The target is the beta subunit of geranylgeranyl transferase type-2 from Endopterygota.

Target sequence: MTLSLIQRLDAINVTKAVDFVLTCMNFDGGFGSRPGSESHAGLIYCCVGTLSICKRMDALHADELAWWLCERQLPSGGLNGRPEKLPDLCYSWWVMSSLSMLNRIHWVDKNNLEQFILASQDAETGGFSDRPGNITDPFHTLFGLAGLSLLGNTSIKRVNPTYCMPQETIDRLKLEPQILHI

Starting nanobody, numbered sequentially along the chain: QVQLQESGGGLVQAGGSLRLSCTVSGRTFSDDSTGWFRQAAGKGREFVAAMRLSNGRTYHTDSVKGRFTISKDSAKNTMYLQMNSLKPEDTAVYYCAHRGYYRESSGGVDTLNWGQGTQVTVSS

Modelled complex:
Amino acid sequence: MTLSLIQRLDAINVTKAVDFVLTCMNFDGGFGSRPGSESHAGLIYCCVGTLSICKRMDALHADELAWWLCERQLPSGGLNGRPEKLPDLCYSWWVMSSLSMLNRIHWVDKNNLEQFILASQDAETGGFSDRPGNITDPFHTLFGLAGLSLLGNTSIKRVNPTYCMPQETIDRLKLEPQILHI
Amino acid sequence: QVQLQESGGGLVQAGGSLRLSCTVSGRTFSDDSTGWFRQAAGKGREFVAAMRLSNGRTYHTDSVKGRFTISKDSAKNTMYLQMNSLKPEDTAVYYCAHRGYYRESSGGVDTLNWGQGTQVTVSS
């Protein structure tokens, strides 16, 4: 990501980086921290983001991965990072940014997720927490807003799913991360 | 641990319909999903459709959306894939797959279980 932003991808072996990321792919189409490790939404974002930057999104099992990702949504509307975990607002970014790069964001219940995100905002401070009723912090505030942007909230500038930056900035820098169309 | 048995495959003319069945036995959880994959001759396996068991939400690959419908009969522990408006490119071996509830483990293992497959052939 950093080398892409400063247009110095020539400084590294991109082919070997892609090959390493692909060794972390599991049969569920997801990614773990190393070969054989459990799929996790945070690692999936890192791996999908790498393939998006390196123009190797063709290597993904997009529907299979999207199936795993959309199943992170719990009855509360919130998302977890792996099965059996409580929902955490930060996965409104990790899961949804990955689904956005896969062009599968519509597989998640948008209204229920939006309700979870908004319920995680403290009315007095305006900050966001990991789930409704908990203590707010800047980490969850950023990813709450970024998640709302991916869901199409027009009060928030459009965020690029690969870089977690305003789309205007990515366009100005002429960065073209690969996003699947279908 | 989970056992899957497909049935309902066969030969059908283009434009026709077919219903596949998948009977699921063994231990399952409310967060589990059951889905369908297919593999055409000389091609890799591709996702077709899936259903989340807890809420009945369904997901379809774009090429089958509007033509294929996934459903369940909980009393019979059976999942169905209703395939309408069949095309020759739908010809494949269809596999039922069950994605088990993920266990917290540092050695994470794919819990996706497969049936033996059923052949679907769509003649032009």
């Amino acid at each position: 990501m950093t080398l892409s932003l400063i247009q110095r991808l020539d400084a590294i072996n991109v082919t070997k980086a892609v090959d390493f990321v692909l060794t972390c792919m599991n049969f569920d189409g997801g990614f773990g921290s190393r070969p054989g490790s459990e799929s996790h939404a945070g690692l999936i974002y890192c791996c999908v983001g790498t393939l998006s930057i390196c123009k190797r999104m063709d290597a993904l099992h997009a529907d299979e991965l999207a199936w795993w990702l959309c199943e992170r949504q719990l009855p509360s509307g919130g998302l977890n990072g792996r099965p059996e975990k409580l929902p955490d607002l930060c996965y409104s970014w990790w899961v949804m940014s990955s689904l956005s790069m896969l062009n599968r964001i519509h597989w998640v219940d948008k209204n229920n997720l939006e309700q979870f995100i908004l319920a995680s905002q403290d009315a007095e401070t305006g900050g966001f927490s990991d789930r409704p009723g908990n203590i707010t912090d800047p980490f969850h505030t950023l990813f709450g807003l970024a998640g709302l942007s991916l869901l199409g909230n027009t009060s928030i500038k459009r965020v690029n799913p690969t870089y977690c930056m305003p789309q205007e900035t990515i366009d100005r820098l002429k960065l073209e991360p690969q996003i699947l169309h279908i | 641990q989970v056992q899957l048995q497909e049935s309902g495959g066969g030969l059908v003319q283009a434009g026709g319909s077919l219903r596949l069945s998948c009977t699921v036995s063994g231990r399952t959880f409310s967060d589990d999903s059951t889905g369908w994959f297919r593999q055409a001759a000389g091609k890799g396996r591709e996702f077709v459709a899936a259903m989340r068991l807890s809420n009945g939400r369904t997901y379809h690959t774009d090429s089958v959306k509007g033509r294929f419908t996934i459903s369940k009969d909980s009393a019979k522990n059976t999942m169905y894939l209703q395939m309408n408006s069949l095309k020759p490119e739908d010809t494949a071996v269809y596999y039922c797959a069950h994605r088990g509830y993920y266990r917290e483990s540092s050695g994470g293992v794919d819990t996706l279980n497969w049936g033996q497959g059923t052949q679907v052939t769509v003649s032009s």

All structures and effects on binding described here are computed predictions, not measurements.

Problem: The starting nanobody is the first template, the best design so far on which swaps are made. What does G35Q+D110V, in CDR1 and CDR3, do to it?

Solution: Predicted binding is essentially unchanged, so the template stays. Q35 rests against target W67, which glycine hardly reached, and V110 trades a marginal contact with target D28 for packing on F27. Possibly offsetting these gains, binder F37 leaves target W67 and binder R99 leaves target W68.

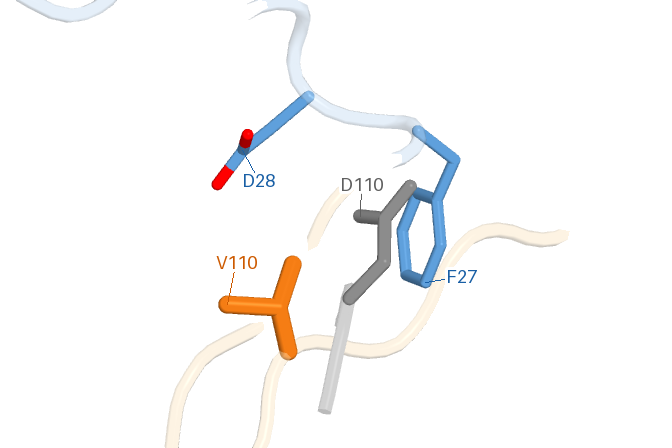
D110V near target F27 and D28, with the old side chain gray, the new one orange and target residues blue. Throughout, dashed lines are the polar contacts of just the one model drawn; the text counts only contacts that most of the models share.

Problem: How does S33Y+D110S, also in CDR1 and CDR3, compare with the template?

Solution: It comes out behind in the prediction and is dropped. Y33 packs on target W67 and E71 but lacks serine's hydrogen bond to E71, while S110 settles against target D28. The nanobody shifts, gaining bonds to target E38 but breaking those from binder R52 and R57 to the backbone of target E71 and W107. Tyrosine may be too bulky here.

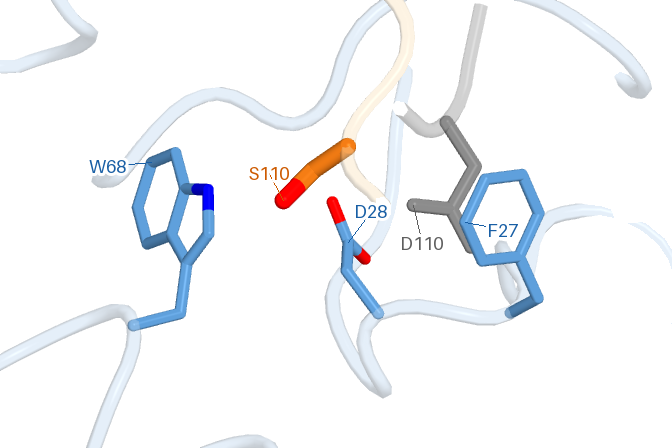
D110S with target F27, D28 and W68.

Problem: What follows from S33G in CDR1 together with two CDR3 swaps, as S33G+R99L+Y101F?

Solution: The predicted effect is strongly negative, and the template is kept. No reliable binding arrangement emerges. In the template, S33 hydrogen-bonds to target E71, R99 lies against target W67 and W68, and Y101 against target P83 and E84. The swaps strip two hydroxyls and a positive charge from an acidic surface, though their individual costs cannot be separated.

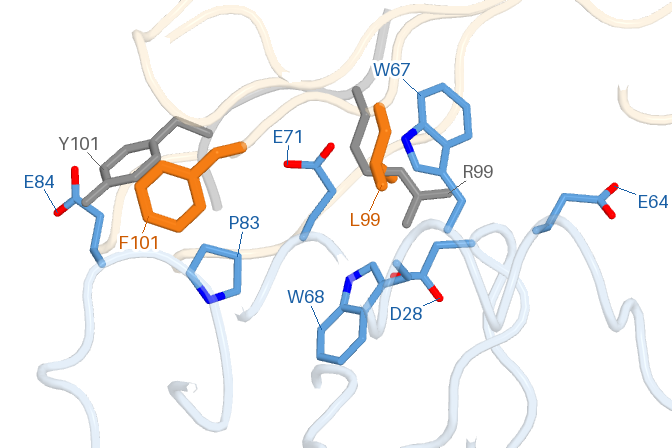
R99L+Y101F with target residues including W67, W68, P83 and E84.

Problem: What is the effect of R103K+G108A, both in CDR3?

Solution: The pair is expected to enhance affinity, and this variant becomes the template. K103 only grazes target E84, as arginine did, and A108 loses glycine's faint contact with target E38. Elsewhere, binder R57 gains a hydrogen bond to the backbone of target V108. The benefit may be indirect, since the swapped residues' own contacts do not explain it.

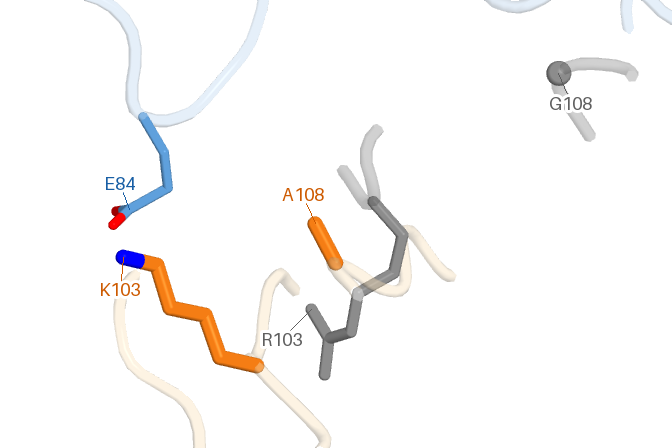
R103K+G108A near target E84, with the old binder overlaid on the new pose.

Problem: How does R52Q+R99F+Y101S, spanning CDR2 and CDR3, fare?

Solution: It falls far behind in the prediction and is discarded. The model cannot place the nanobody with confidence. Template R52 packs on target E71 and hydrogen-bonds to the backbone of E71 and Q73, which the shorter, neutral glutamine may be unable to match. The variant also gives up R99 on the target tryptophans and the Y101 ring on target P83.

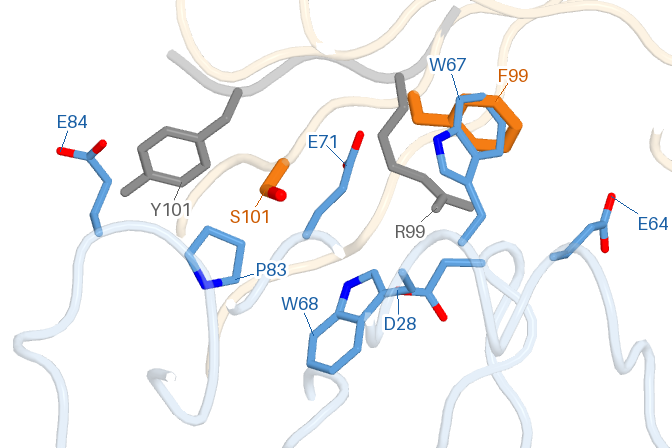
R99F+Y101S overlaid on the earlier pose, with target residues including W67, W68 and P83.

Problem: And R99F+K103R, confined to CDR3?

Solution: A large reduction in affinity is expected, so neither swap is kept. Again there is no dependable pose. The starting design docked with R103, which puts suspicion on F99. Arginine can lay its charged group against the rings of target W67 and W68 while complementing nearby acids, whereas phenylalanine offers no charge.

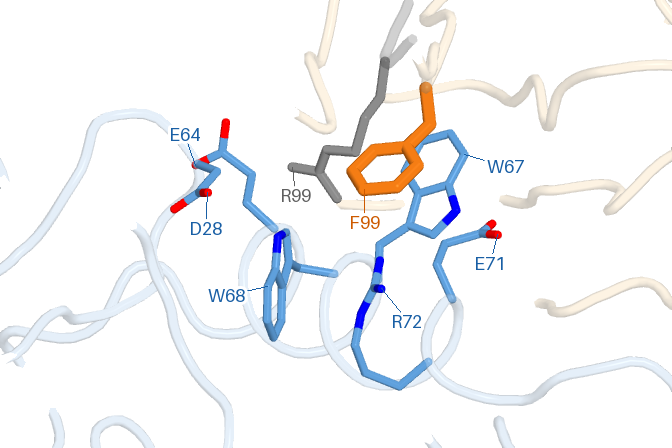
R99F with target W67, W68 and neighbors including E64 and E71.

Problem: What happens with G35V+A97S, in CDR1 and at the base of CDR3?

Solution: The prediction is about level, and the template stands. V35 packs on target W67, and S97, like alanine, has no lasting target contact. Binder R99 gains a salt bridge to target E71 but leaves W68, and binder R57 loses its bond to target V108. As with glutamine, filling the space at position 35 seems to exchange one contact for another.

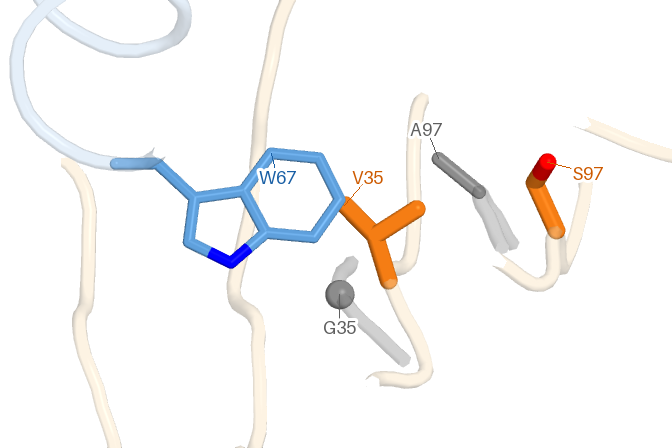
G35V+A97S beside target W67.

Problem: What does S30K+G35N+R99G, two CDR1 swaps and one in CDR3, do?

Solution: Its predicted effect is severely negative, and it is set aside. No convincing complex forms in the model. Template S30 and G35 only brush target E84 and W67, respectively, whereas R99 packs on both W67 and W68. Removing that side chain is the likeliest cause, though the other swaps may contribute.

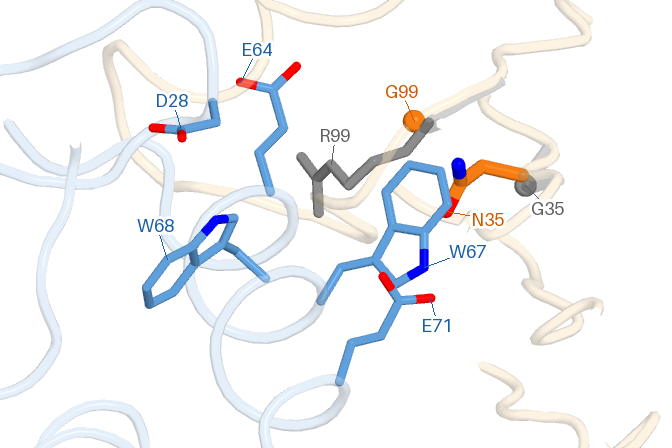
R99G+G35N overlaid on the earlier pose, with target residues including W67 and W68.

Problem: How does R57H+K103R+L112A, in CDR2 and CDR3, compare?

Solution: This variant is expected to reduce affinity sharply, leaving the template in place. R57 hydrogen-bonded to the backbone of target W107 and V108 and packed on D109, but H57 sits against target P75 in a shifted pose. A112 meets target W67 where leucine met F27, and R103 has no stable contact. Histidine may be too short to hold the stretch around target V108.

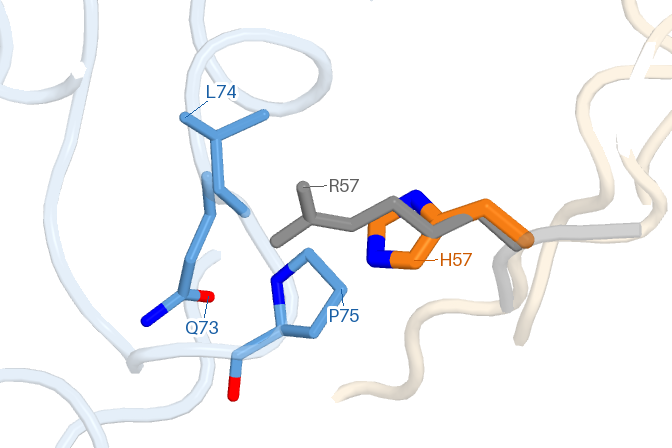
R57H near target Q73, L74 and P75, with the old binder overlaid on the new pose.

Problem: What about Y59F in CDR2 combined with A97P in CDR3, Y59F+A97P?

Solution: The template stays far ahead in the prediction. F59 keeps tyrosine's packing on target C70 and W107 but loses W67, which P97 only skims. Binder R57 also lets go of target V108 and D109, and binder Y101 of target P83. Either the missing hydroxyl or proline's constraint on the base of CDR3 could be responsible.

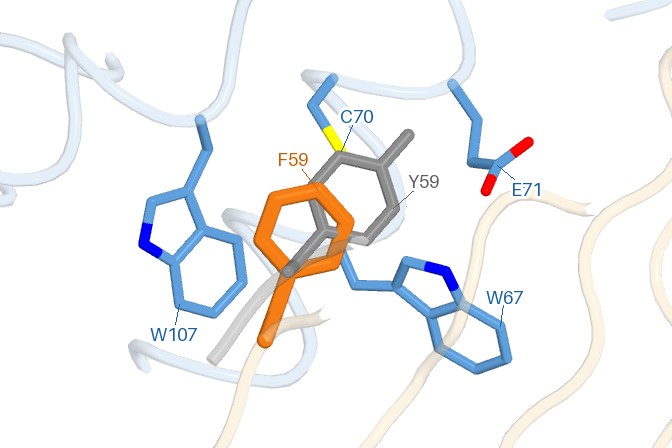
Y59F with target W67, C70, E71 and W107.

Problem: What is the result of S33H+R52M, in CDR1 and CDR2?

Solution: The predicted effect is heavily negative, so the template is retained. H33 preserves serine's packing on target W67 and its hydrogen bond to E71. M52, however, scarcely reaches E71 and cannot donate arginine's hydrogen bonds to the target backbone. Binder R57 loses its backbone bonds too. Losing R52 is a plausible cause, as is crowding by histidine.

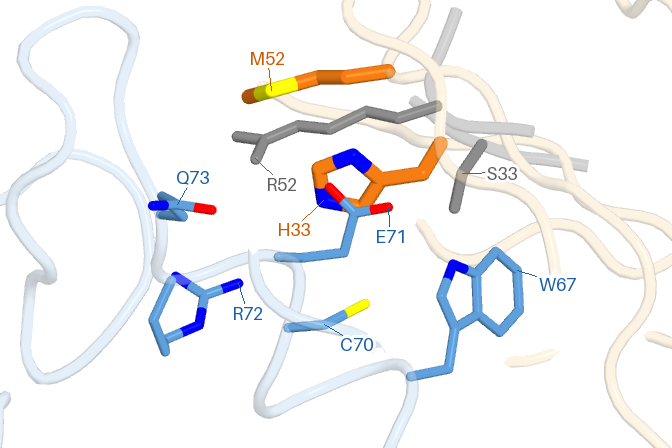
S33H+R52M with target W67 and C70 through Q73.

Problem: How does A50F+R99K, in CDR2 and CDR3, perform?

Solution: It is expected to reduce affinity and is not carried forward. F50 extends alanine's contact with target W67 to C70 and W107, while K99 keeps W67 but loses W68. The pose moves, and binder R57 detaches from target W107, V108 and D109. The added ring may wedge the surfaces apart, and lysine may be an incomplete substitute for arginine.

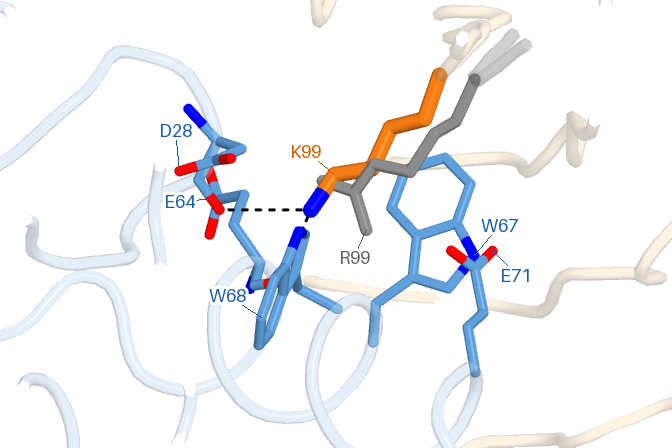
R99K with target residues including E64, W67, W68 and E71.

Problem: What does R57Y+D110E, again in CDR2 and CDR3, bring?

Solution: The predicted effect is positive, making this the new template. Y57 still packs on target D109 and hydrogen-bonds to its backbone, replacing arginine's bonds to W107 and V108. E110 remains near the like-charged target D28, but its extra length lets it pack on F27 and D28 and hydrogen-bond to W68. Binder D62 also gains a hydrogen bond to target H106, and binder L112 packs on target W67. Either swap could account for the gain.

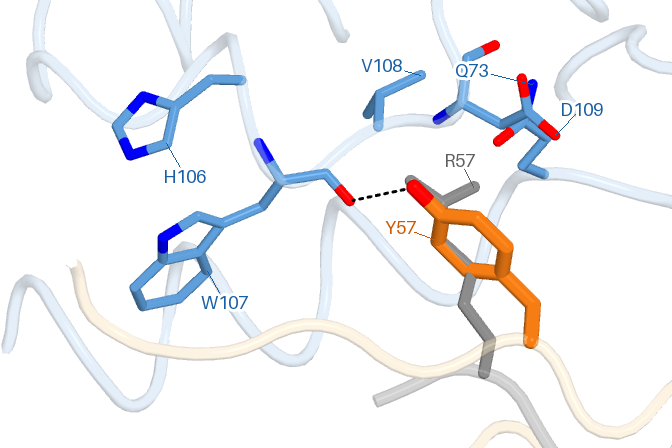
R57Y with target Q73 and H106 through D109.

Problem: How does Y59K+R99H, in the same two loops, measure up?

Solution: It comes out behind in the prediction, and the template holds. Y59 packed on target W67, C70 and W107 and hydrogen-bonded to E71, whereas K59 offers only a bond to the C70 backbone. H99 retains both tryptophan contacts, though it is probably mostly uncharged. Binder Y57 and D62 lose contacts with target D109 and H106, respectively. The missing tyrosine ring is a likely contributor.

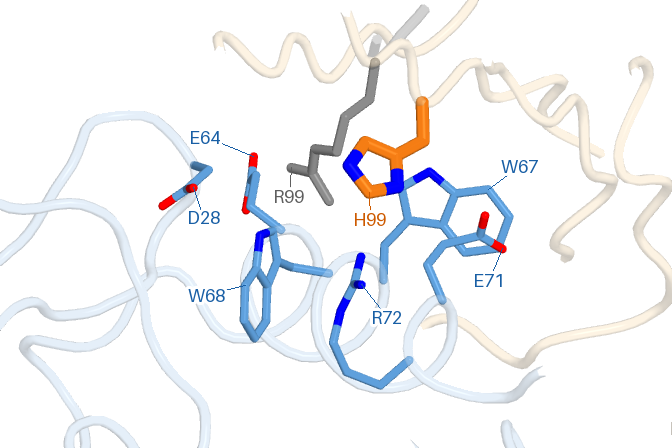
R99H with target residues including W67, W68 and E71.

Problem: What is the effect of N55D+S106G+A108G, in CDR2 and CDR3?

Solution: This variant comes out ahead in the prediction and takes over as the template. D55 packs on target P75, which asparagine only grazed. Binder positions 106 and 108 have no consistent target contact before or after. The glycines might relax CDR3, but the contacts cannot show which swap matters.

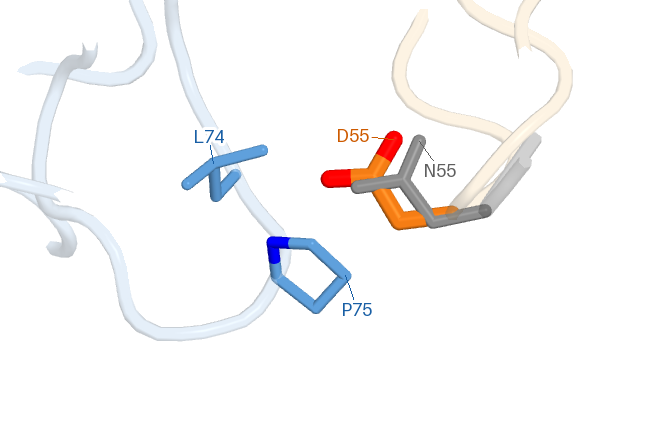
N55D beside target L74 and P75.

That variant is the best overall, with a confidently modelled interface and predicted binding far better than at the start. It carries N55D+R57Y+R103K+S106G+D110E, with position 108 back to glycine.

Final sequence: QVQLQESGGGLVQAGGSLRLSCTVSGRTFSDDSTGWFRQAAGKGREFVAAMRLSDGYTYHTDSVKGRFTISKDSAKNTMYLQMNSLKPEDTAVYYCAHRGYYKESGGGVETLNWGQGTQVTVSS

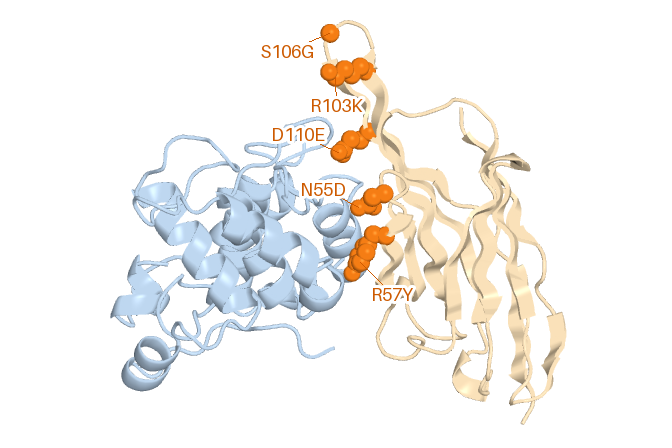
The final complex, with the target pale blue, the binder pale orange and side chains that differ from the start as orange spheres.

The predictions favor a binder that surrounds the target helix bearing W67, W68, C70 and E71. Binder framework residues F37 and F47 supply aromatic packing around target E64, W67 and W107, and Y59 adds a ring with a hydroxyl for E71. Position 33 appears to suit a small hydrogen-bonding side chain, and 52 an arginine that reaches the target backbone. Arginine is also preferred at 99, against the two tryptophans: every variant replacing it fell behind, although each carried other swaps.

Around this core, the favored design has binder Y57 along target W107 to D109, D62 on target H106, D55 on target P75, Y101 and K103 near target E84, and E110 reaching target W68. The predictions argue against bulky rings at 33 or 50, proline at 97, nonpolar replacements for R52 or R99, and changes that pull position 57 off the target backbone. Extra packing on target W67 did not by itself predict stronger binding.